A minibinder against a bacterial GNAT family N-acetyltransferase

An arginine on one of the target's helices gave this site its character, offering both a positive tip for acidic partners and a long hydrocarbon stem for nonpolar ones. The target was a bacterial N-acetyltransferase of the GNAT family, and the binder was a helical miniprotein of 75 residues. Structures and binding changes alike were computed, not measured, and reflect how a predictive model judged each variant's interface.

Target sequence: MEQSTSASFIRPATAQDAGRIAEILVFNNRLNFFPIFKDEQYSFCEMQVVSLAQQLAESRDALARTFVWDDGVLRGFVRIQGREVEKLFVDPCFQGRGVGAALLRFAVTHFEADHLWALEANESARRFYSVHGFAPTGESRFEEGTDQRLLLLHRQN

Starting binder sequence: MEEIVREIIELLSKVNPEKAEEFKEAWARGPEGDGEILIIFAYVLGSLVKKGMDEEFDRLNELFGRYYAAKSAMQ

Predicted structure:
């Protein structure tokens, strides 16, 4: 196990974290994904903190696969599905402080996470994953119901 | 903290005796066991989901929430 004292801030999610996790999801969607997808109905009507928090708090499967960074403030989370990094988000207010890197390292170290899907148009996310050893495989797919591509990124040995 | 840990051990002993023993050993190591404790919680929670043991899941989820809150209060 690769050790870091800052990794001690990572813990499993609980139902009580659902509000904060939902907040991070909604903020990231509106700030980072809405400019790409331009879907006002999805970003501002369907994605609501209260309903997402309720969904997460009631989803045992999602909770069991979700881990948060909590140093007195919940700053980000990762959700893992098998060896996929399904979601990785850091509160926009706290980006650039190593929280995302620690969460990704946790997923790799403890769950052998080795792949993820990143939006082609999301250059900052692609740069982040590249710096941390993930590279495009050449495989892509369209995000359902959109003209936006997702690229399959795989961890390089 | 001792009360929370005792409740965790009791629940783990019912649902996964092997992981209950691993938890006791990790807890006894203090901070050096923290990473292993996290992995034990994640493993058992995932197992409970797969088995449809919802009541046990909810209880363990509540207990480790209290566990981490108590650890934060200690330092």
């Amino acid at each position: 196990m690769e050790q870091s004292t800052s990794a001690s801030f990572i813990r499993p999610a609980t139902a009580q974290d659902a509000g904060r996790i939902a907040e991070i999801l909604v903020f990231n969607n509106r700030l980072n994904f809405f400019p790409i997808f331009k879907d006002e109905q999805y970003s501002f009507c369907e994605m609501q903190v209260v309903s997402l928090a309720q969904q997460l708090a009631e989803s045992r499967d999602a909770l069991a696969r979700t881990f948060v960074w909590d140093d007195g403030v919940l700053r980000g989370f990762v959700r893992i599905q098998g060896r996929e990094v399904e979601k990785l988000f850091v509160d926009p207010c706290f980006q650039g402080r190593g929280v995302g890197a620690a969460l990704l390292r946790f997923a790799v170290t403890h769950f052998e996470a080795d792949h993820l899907w990143a939006l082609e148009a999301n250059e900052s996310a692609r740069r982040f994953y590249s710096v941390h050893g993930f590279a495009p495989t050449g495989e892509s797919r369209f995000e359902e119901g959109t003209d936006q591509r997702l690229l399959l990124l795989h961890r390089q040995n | 903290m001792e009360e929370i840990v005792r409740e965790i051990i009791e629940l783990l002993s019912k649902v996964n005796p092997e992981k209950a023993e691993e938890f006791k050993e990790a807890w006894a190591r203090g901070p050096e066991g923290d990473g292993e404790i996290l992995i034990i919680f994640a493993y058992v929670l995932g197992s409970l989901v797969k088995k449809g043991m919802d009541e046990e899941f909810d209880r363990l989820n509540e207990l480790f929430g209290r566990y981490y809150a108590a650890k934060s209060a200690m330092q």

In the starting complex that arginine, target R60, formed salt bridges with binder D54 and D58 and touched binder V49 and F57. From the binder's third helix, L38 lay against target I10, R11, P12, F67 and F106, while I39 met target H110, F41 met target P12 and A42 met target F67. From the fourth helix, N61 hydrogen-bonded to the backbone of a target loop, and Y68 rested on target R11 and P12. Each design below was made from the running best and compared with it, and its swaps were carried forward only if it came out ahead.

The swap G35E, in the binder's third helix, was predicted to bind better than the start. Glycine had made no steady contact with the target, whereas glutamate reached target H110. The added contact may explain the gain, although glutamate also suits a helix better than the very flexible glycine does. This design became the running best.

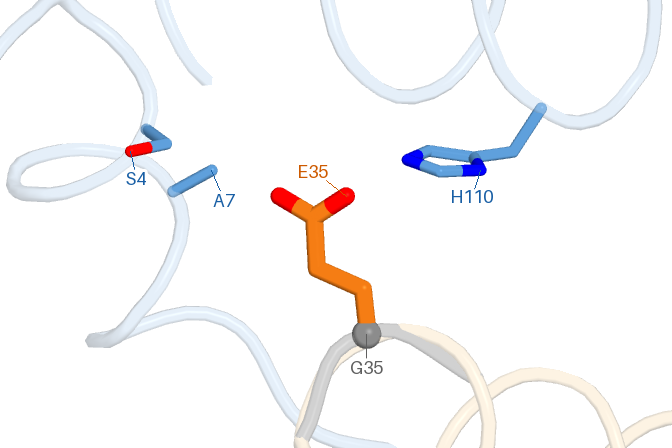
G35E near target S4, A7 and H110, with the old residue in gray, the new side chain in orange and target residues in blue. Here and below, any dashes link polar atoms that lie close in one sampled model; the text counts only contacts that most of the models share.

With V49Q, further along the third helix, the design came out far behind in the prediction. Valine had leaned on target R60 and D61, and glutamine touched the same residues. A compact nonpolar group had become a longer polar one, but the contacts did not explain so large a loss. V49 stayed.

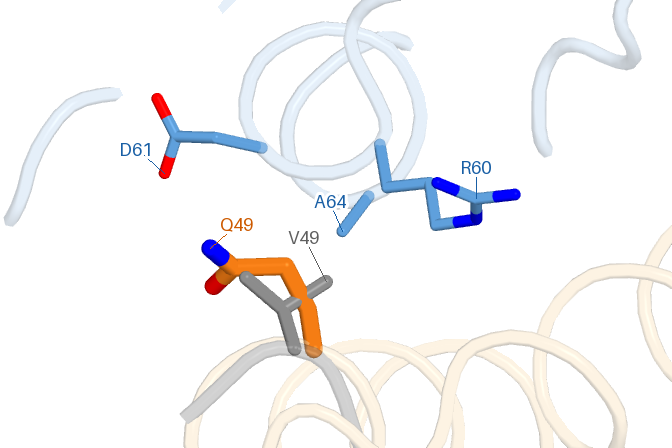
V49Q beside target R60, D61 and A64.

The design carrying F64V, in the binder's fourth helix, was predicted to bind much better. For all its size, phenylalanine had found no steady partner, while valine settled against target P12. A proline ring presents a small nonpolar surface, and the short, branched side chain probably fitted it where the aromatic ring could not. F64V joined G35E in the running best.

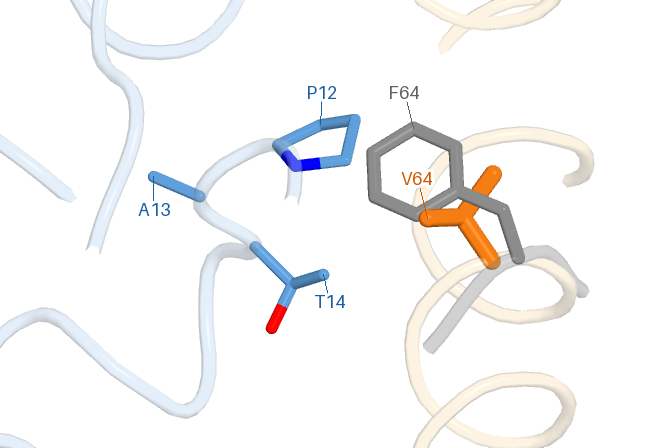
F64V with target P12, A13 and T14.

Made together, I39L in the third helix and Y68W in the fourth came out behind in the prediction. Leucine touched target H110 just as isoleucine had. Tyrosine had covered target R11 and P12, whereas tryptophan kept R11 and traded P12 for target F9. Leaving the proline was a plausible cost, but neither swap was tried alone, so the loss could not be assigned. Both were dropped.

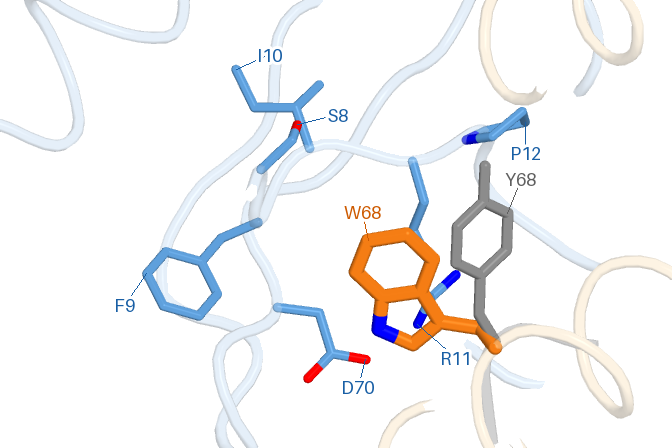
Y68W among target F9, R11, P12 and D70.

P31E, in the binder's third helix, left predicted binding about the same. Neither proline nor glutamate made lasting contact with the target, which probably explains why so different a side chain mattered so little. The running best kept P31.

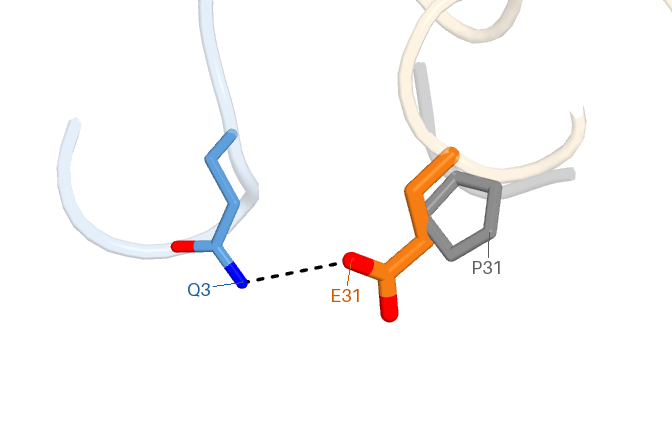
P31E shown with target Q3.

A design combining W27Y in the second helix with G46L in the third came out level in the prediction. Binder position 27 had no steady target contact with either ring. Binder G46 had only grazed target A64, and leucine brushed target A64 and R65 without settling against them. The added bulk apparently found little to hold, and neither swap was kept.

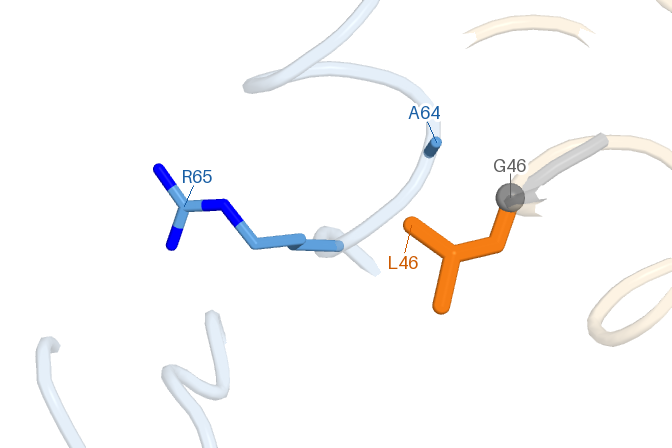
G46L next to target A64 and R65.

The swap F57Q, in the fourth helix, was predicted to bind much worse. In the running best, the phenylalanine ring spanned target R60, L63 and A64. Glutamine reached only R60, and although binder D58 now also pressed against that arginine, this did not make up the difference. A flexible amide was probably a poor cover for the nonpolar leucine and alanine. F57 was retained.

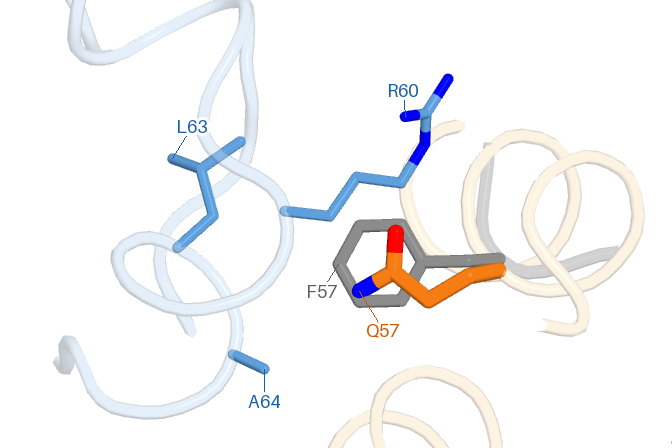
F57Q facing target R60, L63 and A64.

At the same position, F57R came out far behind in the prediction. The model could not place this variant reliably on the target, so there were no new contacts to compare with those of the ring. Arginine would bring a positive charge beside target R60 and onto a nonpolar patch, a reasonable but unconfirmed cause of the loss. The swap was discarded.

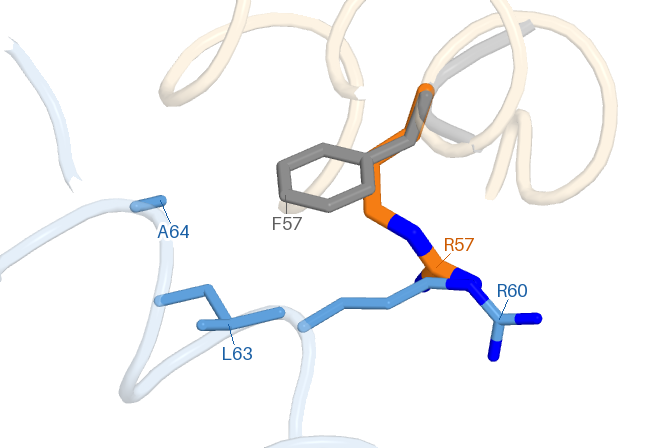
F57R laid onto the earlier design's pose, with target R60, L63 and A64.

Back in the third helix, V49L was predicted to bind much worse. Leucine kept valine's contacts with target R60 and D61, but elsewhere binder V64 gained a contact with target T14 and binder F57 lost its hold on target L63. This suggested a shift in how the binder sat, though it did not establish the cause. Staying nonpolar was evidently not enough, and V49 remained.

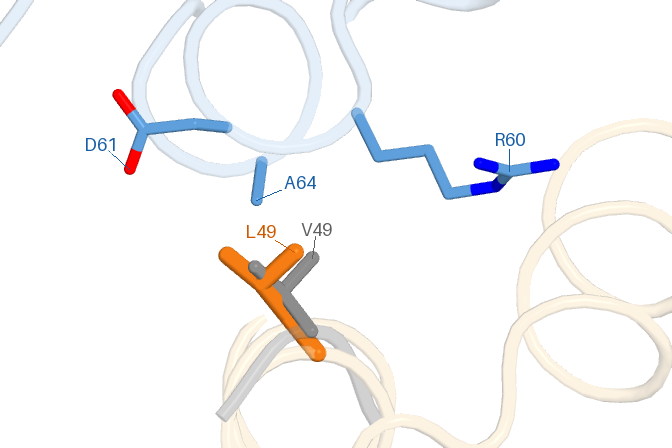
V49L alongside target R60, D61 and A64.

The pair I39M and S72R came out ahead in the prediction. In the third helix, methionine kept isoleucine's contact with target H110 and extended to target F111, the kind of aromatic partner that suits its pliable, sulfur-containing chain. Near the end of the fourth helix, serine had had no steady partner, whereas arginine lay along target D71 and G72 and hydrogen-bonded to the D71 backbone. Either swap or both could have supplied the gain, and both entered the running best.

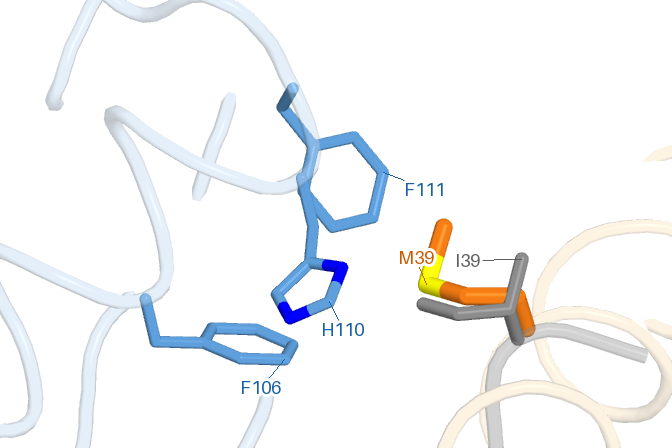
I39M near target F106, H110 and F111.

With N61R and R72L, both in the fourth helix, the design was predicted to bind much worse. Binder N61 had hydrogen-bonded to the backbone of target A13 and A15. Arginine lost those bonds, kept the contact with target T14 and reached target L63, which binder F57 no longer touched. Leucine at binder position 72 still met target D71, but without the hydrogen bond or the contact with target G72. The effects could not be separated, and neither swap was carried forward.

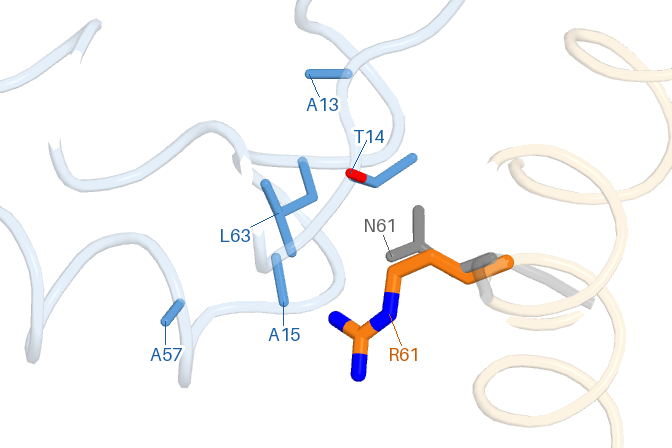
N61R with target A13, T14, A15 and L63.

F57I put the design far behind in the prediction. Isoleucine held target R60 but gave up target L63 and A64. Binder N61 also parted from target A13, T14 and A15, while binder L38 picked up target P12. Although nonpolar, isoleucine is shorter than phenylalanine and branches near the backbone, so it probably could not span the same patch. The running best was unchanged.

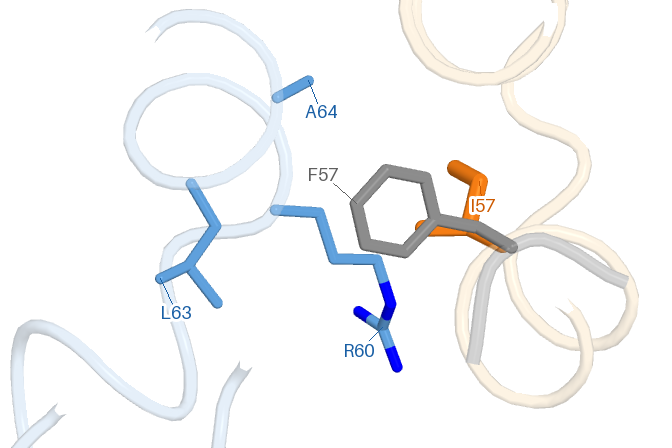
F57I opposite target R60, L63 and A64.

The design with F57L was also predicted to bind much worse. Of the ring's partners, leucine retained only target R60, and binder N61 lost its hydrogen bond to target A13. Glutamine, isoleucine and leucine had all failed to reach target L63 and A64, which suggested that the length and flat face of the ring mattered beyond simple hydrophobicity. F57 again stayed.

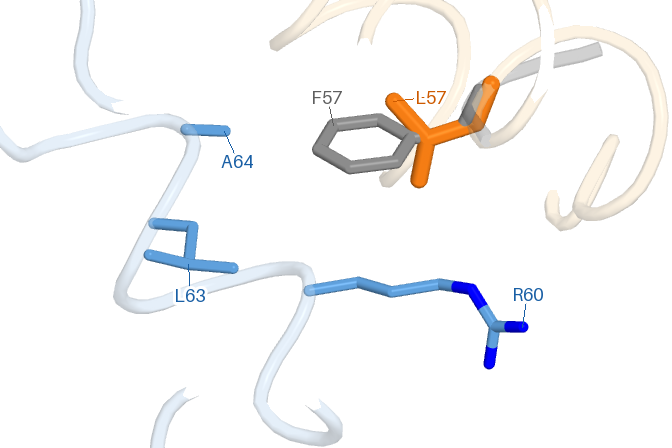
F57L beside target R60, L63 and A64.

N61M made no appreciable difference to predicted binding. Methionine gave up the hydrogen bonds to the backbone of target A13 and A15, stayed against target T14 and took over target L63 from binder F57. Either the new nonpolar contact compensated, or the bonds had been worth little overall, as can happen when polar groups must shed water to pair. The running best kept asparagine.

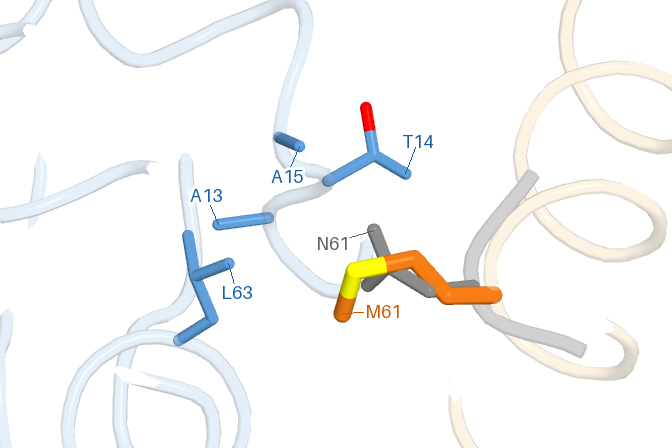
N61M among target A13, T14, A15 and L63.

In the third helix, F41Y came out about even in the prediction. Phenylalanine only skimmed target P12 in the running best, and tyrosine, longer by a hydroxyl group, made fuller contact. That brought no clear benefit, perhaps because binder V64 and Y68 already covered the proline. The swap was not adopted.

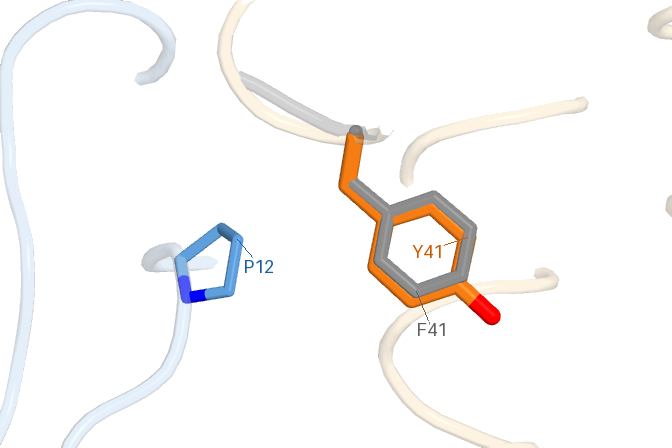
F41Y next to target P12.

The G46A design was predicted to bind about as well as the running best. Alanine, like glycine, made only glancing contact with target A64. As with the earlier leucine, adding a side chain at this point of the third helix built no substantial contact, and G46 was left in place.

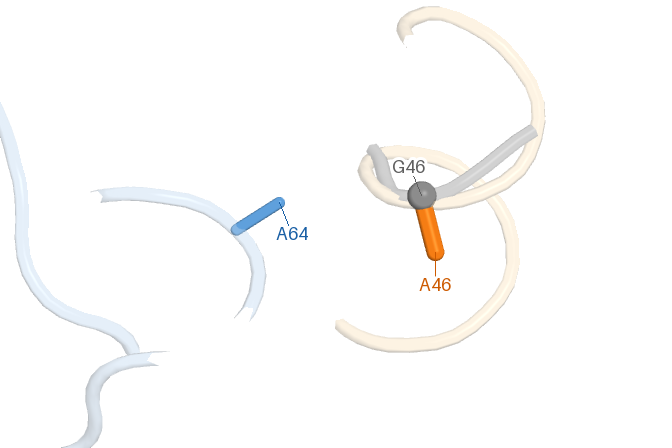
G46A shown with target A64.

V49E left the design level in the prediction. Glutamate kept valine's contacts with target R60 and D61, while bringing its negative charge close to that of D61. Attraction to R60 may have offset the repulsion, but the contacts did not show why glutamate was tolerated when glutamine and leucine, tried on earlier running bests, were not. Valine was kept.

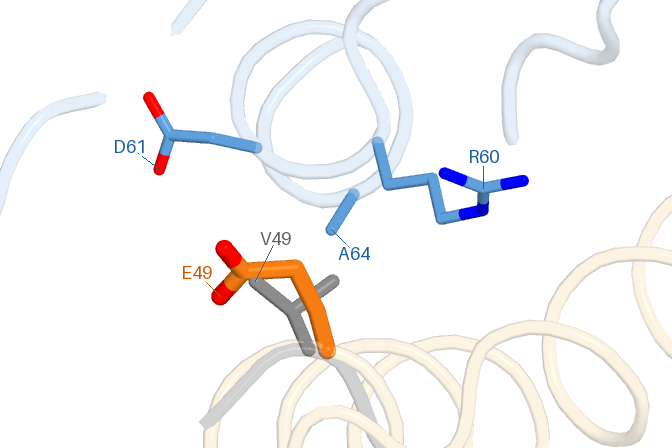
V49E facing target R60, D61 and A64.

Together, D58Q and R72W in the fourth helix came out far behind in the prediction. Aspartate had formed a salt bridge with target R60, whereas neutral glutamine made no steady contact. Tryptophan still lay against target D71 and G72 but lacked arginine's backbone hydrogen bond, and binder L38 gained a contact with target P12. The loss of either polar interaction could have been responsible, and both swaps were set aside.

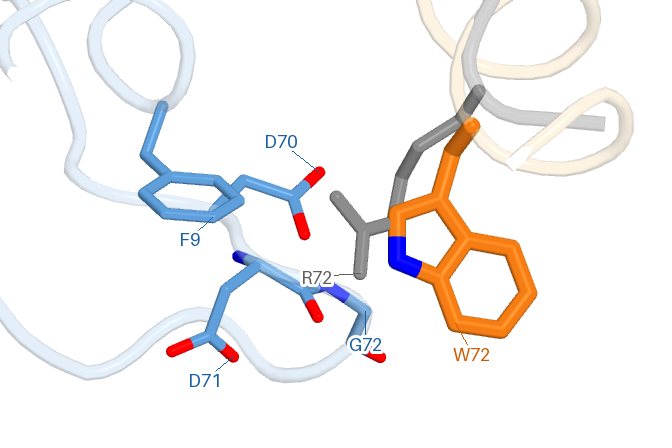
R72W near target F9, D70, D71 and G72.

The best design overall carried G35E, I39M, F64V and S72R. It was predicted to bind much better than the start, and its interface was modelled with confidence.

Final binder sequence: MEEIVREIIELLSKVNPEKAEEFKEAWARGPEGDEEILMIFAYVLGSLVKKGMDEEFDRLNELVGRYYAAKRAMQ

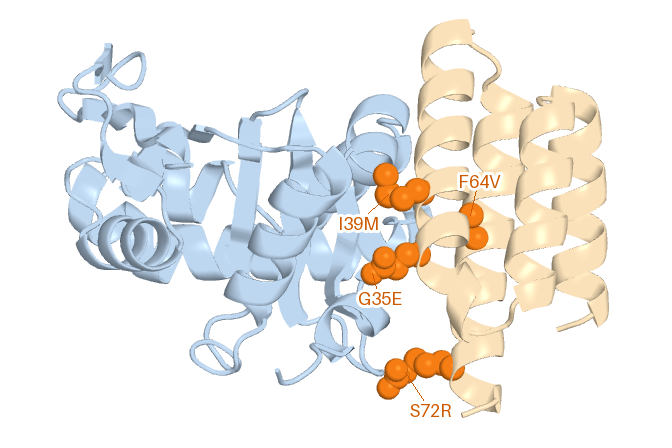
The whole final complex, with the target in pale blue, the binder in pale orange and the side chains that differ from the start as orange spheres.

Against this target, the predictions favored nonpolar side chains matched in shape to each patch. The clearest cases were phenylalanine at binder position 57, spanning target R60, L63 and A64, and a compact valine at binder position 64, against target P12. On the third helix, they favored glutamate over glycine at position 35, beside target H110, and nothing tried bettered valine at position 49. Binder L38 and A42 supplied nonpolar contact around target F67 but were never varied, and binder Y68 covered target R11 and P12.

Around this core, the favored design held acidic D54 and D58 against target R60. It also placed M39 against target H110 and F111 and R72 against the backbone of target D71, though the evidence for binder positions 39, 58, 68 and 72 came only from paired swaps. Binder position 61 accepted asparagine or methionine, and the changes at 27, 31, 41 and 46 offered no gain. The predictions argued against replacing the ring at binder position 57 with an aliphatic or polar chain, against phenylalanine at 64, and against glutamine or leucine at 49. They also disfavored combining I39L with Y68W, and giving up binder R72 along with either N61 or D58.